Engineer: Which surface of the target does this nanobody cover?

Analyst: A mostly helical patch on a putative GntR-family transcriptional regulator from Actinomycetes, where leucines and valines lie among polar and charged side chains. Every structure and outcome here is computed rather than measured, with each effect judged by comparing predicted interfaces.

Engineer: The target is: MAIPAERPQLSEEVAATLRGRIMSGDLRPGARIRLEEVAAQLGVSITPVREALLTLRGEDMVELEPRKGYVVSPLSKQDVIDLFQLQGNIAGELAARVAERITGPQLTEITLADRALARAARARRTGDIERLEFEFHRSINLVAQARKLSWFLHVATRYTPARFYAADPAWRDGMRDDHEALLAAFGAHDAATARAVMTRHFTDGAELLVKHLDELGIWA

The starting nanobody is: EVQLLESGGGEVQPGGSLRLSCAASGFTLSIYPMSWYRQAPGKQREWVSTIFPSGFTHYAESVKGRFTISRDNAKNTLYLQMSSLRAEDTAVYYCARPPLTFDSGGGPNARVWGQGTLVTVKP

Here is the predicted structure of the unmutated complex.
Amino acid sequence: MAIPAERPQLSEEVAATLRGRIMSGDLRPGARIRLEEVAAQLGVSITPVREALLTLRGEDMVELEPRKGYVVSPLSKQDVIDLFQLQGNIAGELAARVAERITGPQLTEITLADRALARAARARRTGDIERLEFEFHRSINLVAQARKLSWFLHVATRYTPARFYAADPAWRDGMRDDHEALLAAFGAHDAATARAVMTRHFTDGAELLVKHLDELGIWA
Amino acid sequence: EVQLLESGGGEVQPGGSLRLSCAASGFTLSIYPMSWYRQAPGKQREWVSTIFPSGFTHYAESVKGRFTISRDNAKNTLYLQMSSLRAEDTAVYYCARPPLTFDSGGGPNARVWGQGTLVTVKP
């Protein structure tokens, strides 16, 4: 029976909902988040909302302020640039470790995942592209066996609106080129190339997101 | 125009089943937490169930094990499968999309409701 696990997953769903509203501009920096209103709006009790806000506080998506309660954290253009630099640095290091240690069977599994993603990209199924891109990187990062680095990378990537990159044709083309180069570097055990390609794969995204968020007017 | 239209209500014997539908137009249903509510005569509207974009479902204690919320993304339609119905389940059932913005408190009724569909469980 899933009853004991239902509440932790419910708080994760509440957190994802609030994160999505923050990144869409619906909850602007400085906006107050009232627990009772969120609970009423989502049809949940206060407990999973409080748990979700603790999670978001740990991600610096919200702050707990005296007398105001939870408020949406500020976000600047430089913050986004810095987040993408961090993503690139971590992902590049993970890719270098993967190139050094990857086995033939592991490379085969990652290649199969990439082929599924390539099919989704040709079909322009943006939801599938987003999910398969996440799964591709997760499969790579598991080979690196660097749990803490992978965790920080995951946290750093949460500042992206749903399906944002998957919907952009230039990003899709660059992603295909980057994945091809990565798989070749993994097959050759070329750590330096794997690092450089993966670093660029993440850092090139900053300009597109900065432009989008600027148009939404969400800067603090 | 954003609209929700419920259907499938009717009269049923105790222990019976009904399936409610909620057709959504003007927005993509699958990207929002979608809910069913109900309002019995003389009572306040109460929450019944929510389905989140991930597919995770959550139910009021009074309906757990008897009601199943689901959606069909291709038809942009929300469902509530009700079984083992009881007299206390008699109510007008509404589907709802949550408010889109936090400051919708300055805009009353940012939540979108359907018109409701009546379910009557006969004694």

Numbering runs sequentially along each chain, without an antibody scheme. In the binder's CDR2, Phe52 rests against target Leu10 and Glu13. How would phenylalanine 52 to glycine fare?

Analyst: Likely far worse than the parent sequence, meaning the best design so far. No reliable pose emerges, plausibly because the ring's packing is lost.

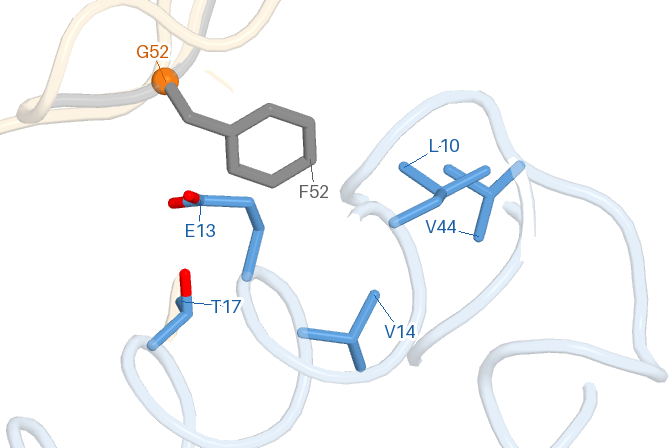
Phenylalanine 52 to glycine, overlaid on the parent pose, with the old side chain gray, the new residue orange, and target residues including Leu10 and Glu13 blue. Each close-up shows one of several predicted models, with close polar atoms joined by dashes; a bond that most other predictions lack is treated as absent in the text.

Engineer: Thr50 in CDR2 hydrogen-bonds to the backbone of target Leu42. What's the verdict on threonine 50 to phenylalanine?

Analyst: Unfavorable: much weaker predicted binding, with no dependable placement. Phenylalanine lacks the hydroxyl for that bond and may be too bulky.

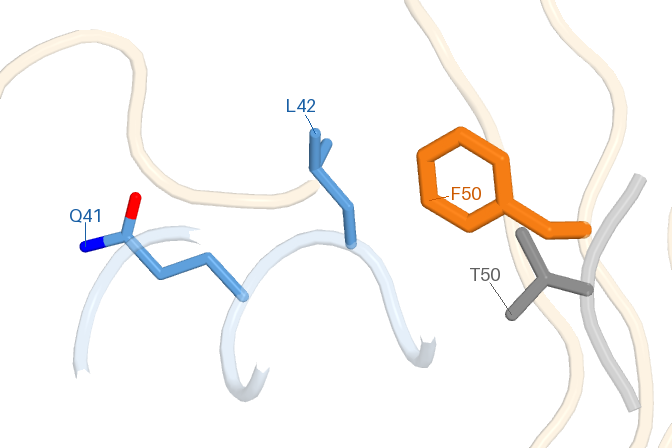
Threonine 50 to phenylalanine, beside target Gln41 and Leu42.

Engineer: The next round combines phenylalanine 56 to proline and tyrosine 59 to lysine in CDR2 with proline 98 to lysine in CDR3. Phe56 lies against target Glu6, Gln9, Leu10 and Glu13, Tyr59 has no stable contact, and Pro98 grazes target Arg21 and Gln41. What happens to binding?

Analyst: It likely drops sharply, and the pose becomes uncertain. Losing the Phe56 ring could contribute, but the mutations cannot be separated.

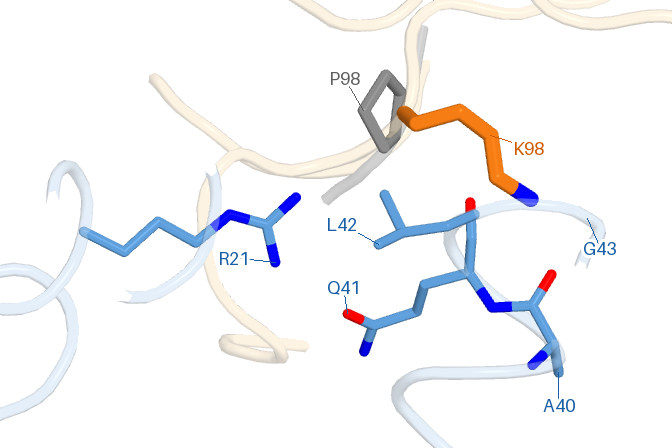
Proline 98 to lysine, overlaid on the parent pose near target Arg21, Gln41 and Leu42.

Engineer: Take tyrosine 32 to tryptophan and serine 35 to threonine in CDR1, plus proline 53 to glycine in CDR2. None of the old residues touches the target consistently. Would this beat the parent sequence?

Analyst: Most likely, yes, and all three carry forward. Trp32 meets target Arg21, Thr35 brushes target Gln41, and Gly53 has no lasting contact. Binder Phe52 also reaches target Leu42. The added packing may explain the gain, though no single mutation can claim it.

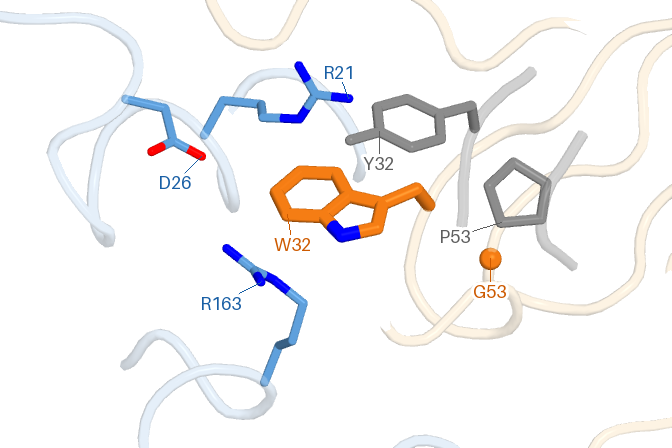
Tyrosine 32 to tryptophan and proline 53 to glycine, with target Arg21, Asp26 and Arg163.

Engineer: Ile31 in CDR1 skims target Arg163, while Phe52 now covers target Leu10, Glu13 and Leu42. How would isoleucine 31 to aspartate with phenylalanine 52 to asparagine compare?

Analyst: Likely far worse, with no trustworthy pose. A small polar amide probably suits those leucines poorly, although the aspartate may also matter.

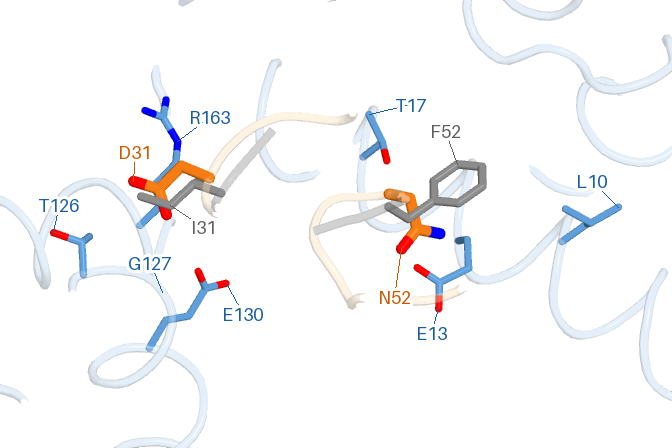
Isoleucine 31 to aspartate and phenylalanine 52 to asparagine, overlaid on the parent pose near target Leu10, Glu13 and Arg163.

Engineer: What's the verdict on phenylalanine 52 to tryptophan, starting from those same Phe52 contacts?

Analyst: Unfavorable: binding is predicted to be much weaker, and no clear pose forms. Being aromatic seems insufficient, perhaps because the larger ring doesn't fit.

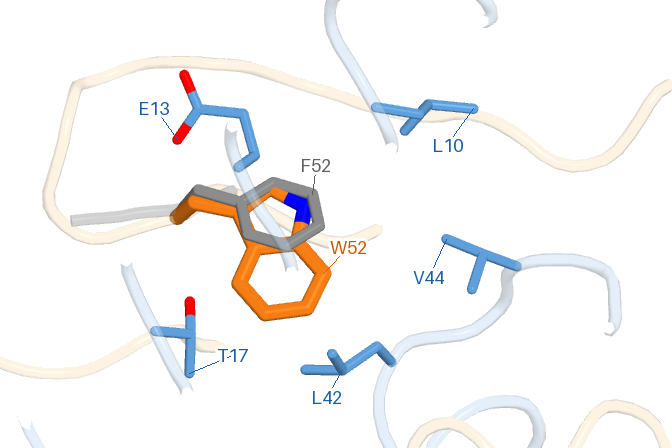
Phenylalanine 52 to tryptophan, overlaid on the parent pose near target Leu10, Glu13 and Leu42.

Engineer: Binder Pro98 lightly touches target Arg21, Gln41 and Leu42. What happens to binding with proline 98 to glutamine?

Analyst: It likely falls steeply, leaving the placement unresolved. Such faint contacts don't explain that, but proline's rigidity may help shape CDR3.

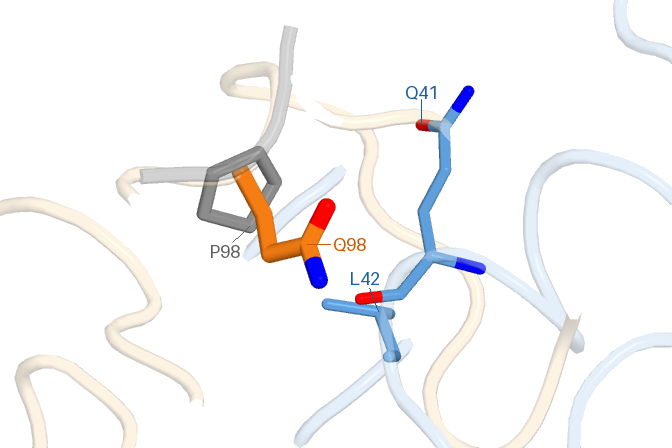
Proline 98 to glutamine, overlaid on the parent pose beside target Gln41 and Leu42.

Engineer: Now pair phenylalanine 52 to asparagine with histidine 58 to leucine. Phe52 covers target Leu10, Glu13 and Leu42. His58, also in CDR2, contacts target Leu10 and hydrogen-bonds to Glu6 and the Gly43 backbone. Would the pair beat the parent sequence?

Analyst: Probably not; it would fall far short, with no convincing pose. Losing ring packing, hydrogen bonds or both could be responsible.

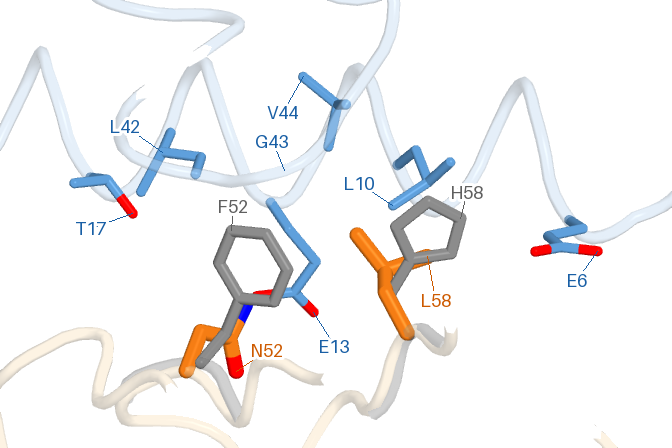
Phenylalanine 52 to asparagine and histidine 58 to leucine, overlaid on the parent pose near target Glu6, Leu10 and Gly43.

Engineer: Pro33 in CDR1 sits against target Thr17 and Leu42, and His58 has the contacts just described. How would proline 33 to valine with histidine 58 to asparagine fare?

Analyst: Likely worse. Val33 keeps proline's partners and Asn58 still meets target Leu10, but histidine's hydrogen bonds disappear and binder Phe52 loses target Leu42. Those losses may account for the decline.

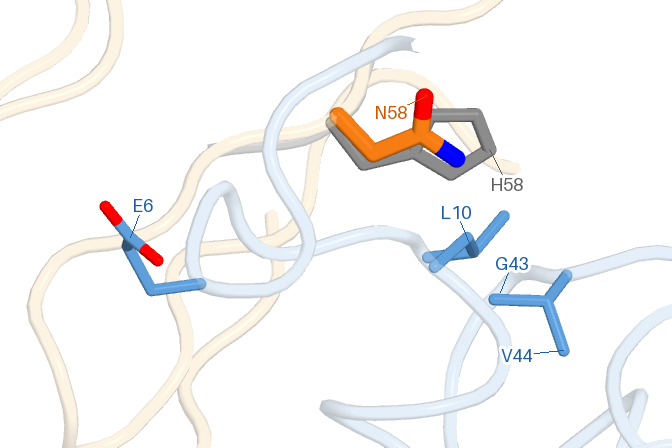
Histidine 58 to asparagine, near target Glu6, Leu10 and Gly43.

Engineer: Binder Trp32 leans on target Arg21, and Ser104 in CDR3 grazes target Arg34 and Glu37. What's the verdict on tryptophan 32 to proline with serine 104 to tyrosine?

Analyst: Unfavorable: weaker expected binding. Pro32 scarcely reaches Arg21, and Tyr104 finds no steady partner. Binder Tyr37 shifts its hydrogen bond from the target backbone at Ala40 to Gln41, binder Leu100 gains contact with Gln41, and binder Phe102 loses target Val38. The lost packing may outweigh the gains.

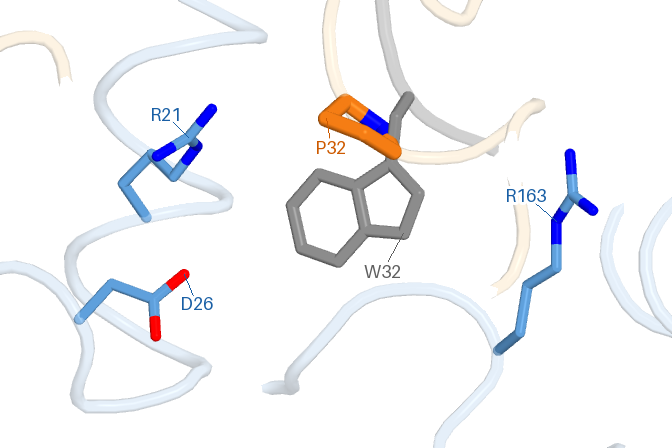
Tryptophan 32 to proline, near target Arg21, Asp26 and Arg163.

Engineer: Back at Phe52, against target Leu10, Glu13 and Leu42, what happens to binding with phenylalanine 52 to methionine?

Analyst: It likely goes far down, without a settled pose. Methionine is hydrophobic but flexible, so together these substitutions suggest a need for phenylalanine's particular size and shape.

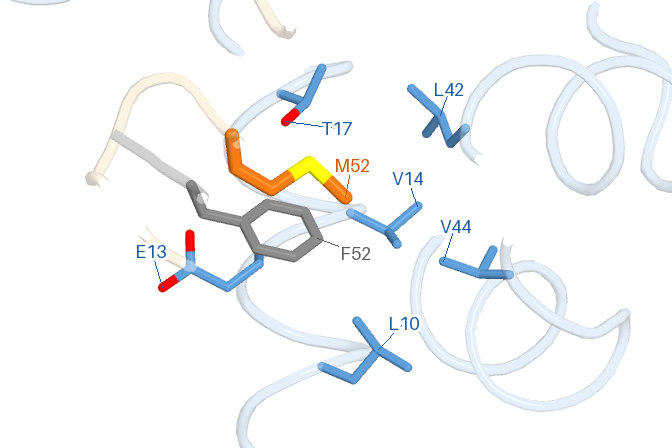
Phenylalanine 52 to methionine, among target Leu10, Glu13 and Leu42.

Engineer: Binder Thr50 still bonds to the backbone of target Leu42. Would threonine 50 to phenylalanine, built on the current parent sequence, beat it?

Analyst: Probably not; it again falls far short and lacks a reliable pose. The site appears to favor a small hydrogen-bonding side chain in both backgrounds.

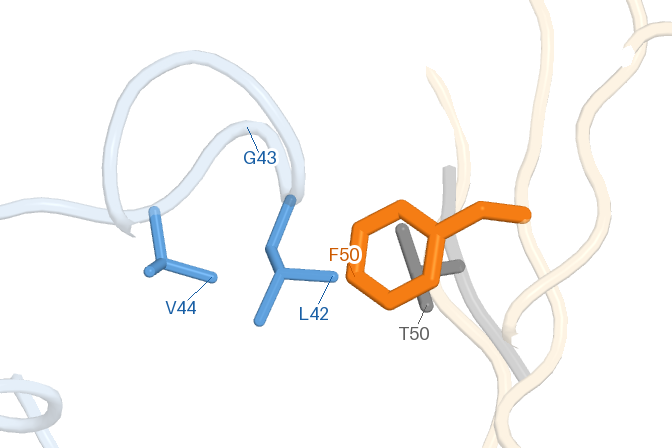
Threonine 50 to phenylalanine, beside target Leu42, Gly43 and Val44.

Engineer: Pro99 in CDR3 rests on target Gln41, and its backbone hydrogen-bonds to target Arg21. How would proline 99 to serine fare?

Analyst: Likely better, so it joins the parent sequence. Ser99 trades those contacts for a bond from its backbone to Gln41, and binder Thr101 settles against target Leu27. A freer backbone may let the loop seat better.

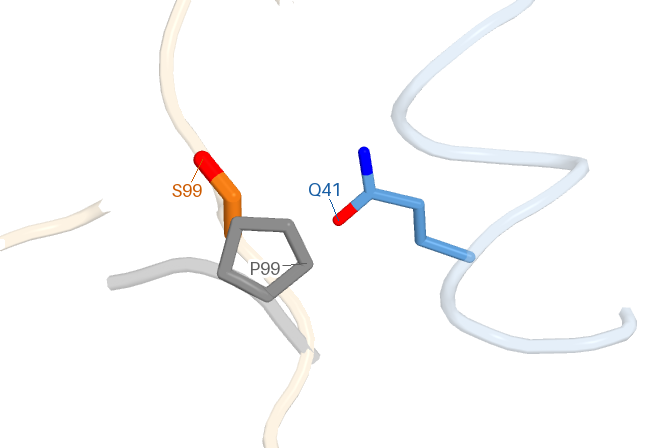
Proline 99 to serine, beside target Gln41.

Engineer: In CDR1, Ser30 brushes target Thr126 and Arg163, and Trp32 lies on target Arg21. What's the verdict on serine 30 to arginine with tryptophan 32 to tyrosine?

Analyst: Favorable: stronger predicted binding, and both are kept. Arg30 packs against Arg163, while Tyr32 only grazes Arg21. Contact between the long arginine side chains may offset their like charges, but this round isolates neither mutation.

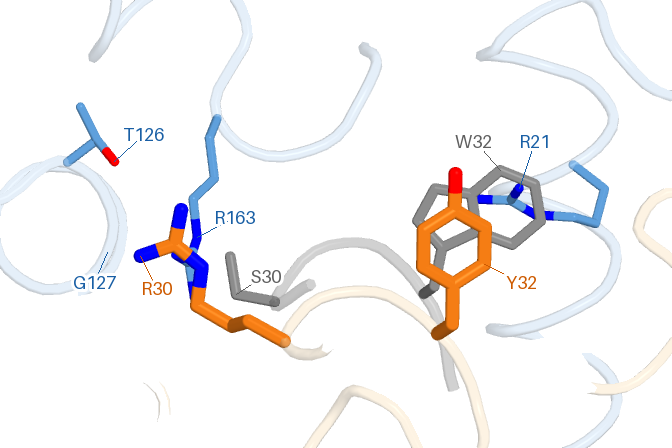
Serine 30 to arginine and tryptophan 32 to tyrosine, with target Arg21, Thr126 and Arg163.

Engineer: Consider phenylalanine 56 to histidine, serine 99 to threonine and phenylalanine 102 to tryptophan. Phe56 covers target Leu10 and Glu13, and Ser99 bonds to target Gln41. Phe102 in CDR3 nestles among target Thr17, Leu18, Arg21, Val38, Gln41 and Leu42. What happens to binding?

Analyst: It likely goes down. His56 loses Leu10, while Thr99 keeps the backbone bond. Trp102 instead lies against target Leu27, Ile33, Arg34, Glu37 and Val38, bonding to the Arg32 backbone, and neighboring CDR3 contacts rearrange. The new packing may not repay what both phenylalanines supplied.

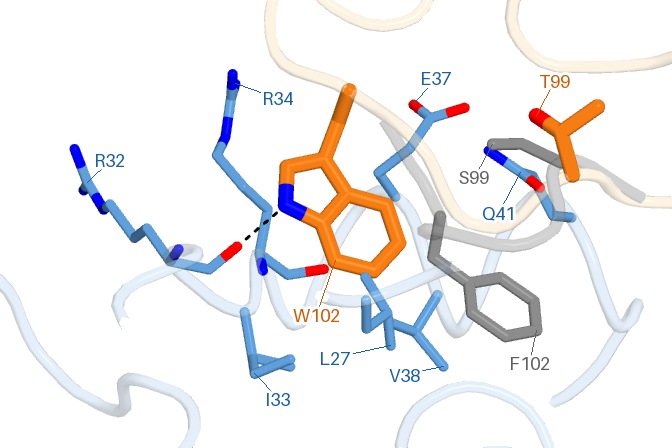
Phenylalanine 102 to tryptophan and serine 99 to threonine, with the old binder overlaid on the new pose near target Leu27, Val38 and Gln41.

Engineer: Ser54 in CDR2 hydrogen-bonds to target Glu13, and binder Ser104 skims target Glu37. Would serine 54 to arginine with serine 104 to alanine beat the parent sequence?

Analyst: Probably not; they'd be about even, so neither is kept. Arg54 forms a salt bridge with Glu13 and touches target Ala16, while Ala104 still skims Glu37. Binder Pro98 and Thr101 lose their packing against target Gln41 and Leu27, possibly cancelling any benefit.

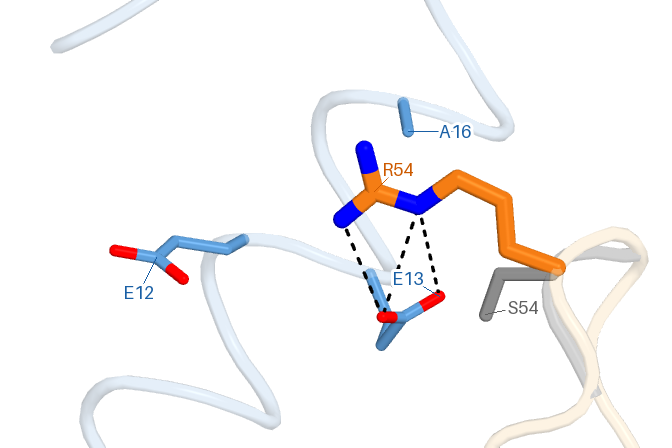
Serine 54 to arginine, near target Glu12, Glu13 and Ala16.

Engineer: Which design ranks highest overall?

Analyst: The one carrying Arg30, Thr35, Gly53 and Ser99, predicted to bind far better than the start, with a confidently modelled interface: EVQLLESGGGEVQPGGSLRLSCAASGFTLRIYPMTWYRQAPGKQREWVSTIFGSGFTHYAESVKGRFTISRDNAKNTLYLQMSSLRAEDTAVYYCARPSLTFDSGGGPNARVWGQGTLVTVKP

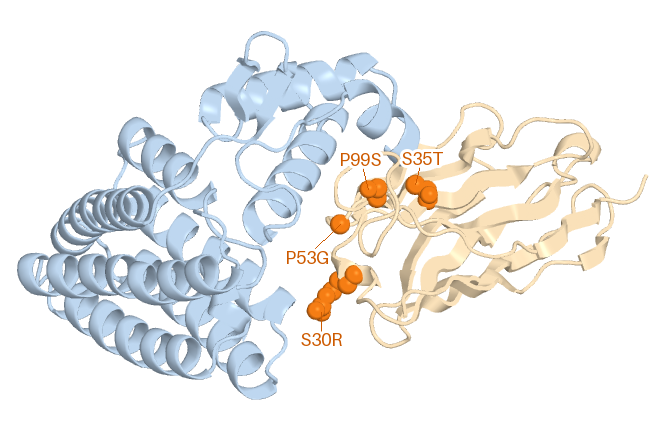
The whole final complex, with the target pale blue, the binder pale orange and side chains that differ from the start as orange spheres.

Engineer: What does this target want from a binder?

Analyst: The predictions favor closely fitted phenylalanines over its hydrophobic patch: binder Phe52 and Phe56 at target Leu10, and binder Phe102 among target Leu18, Val38 and Leu42. The evidence is firmest for Phe52, since the others change only in combination.

Around target Ala40 to Gly43, they favor the binder's small, hydrogen-bonding Thr50 and a rigid Pro98 followed by a more flexible Ser99, with framework Tyr37 and Trp47 adding contacts. Binder Pro33, His58 and Arg30 look worth keeping, though none is tested alone.

They disfavor replacing Phe52, even with another hydrophobic residue, putting a bulky ring at binder position 50, or placing a long polar side chain at 98. Charge alone is a poor guide: a variant with a new salt bridge is predicted to gain nothing, while one with neighboring arginines comes out ahead.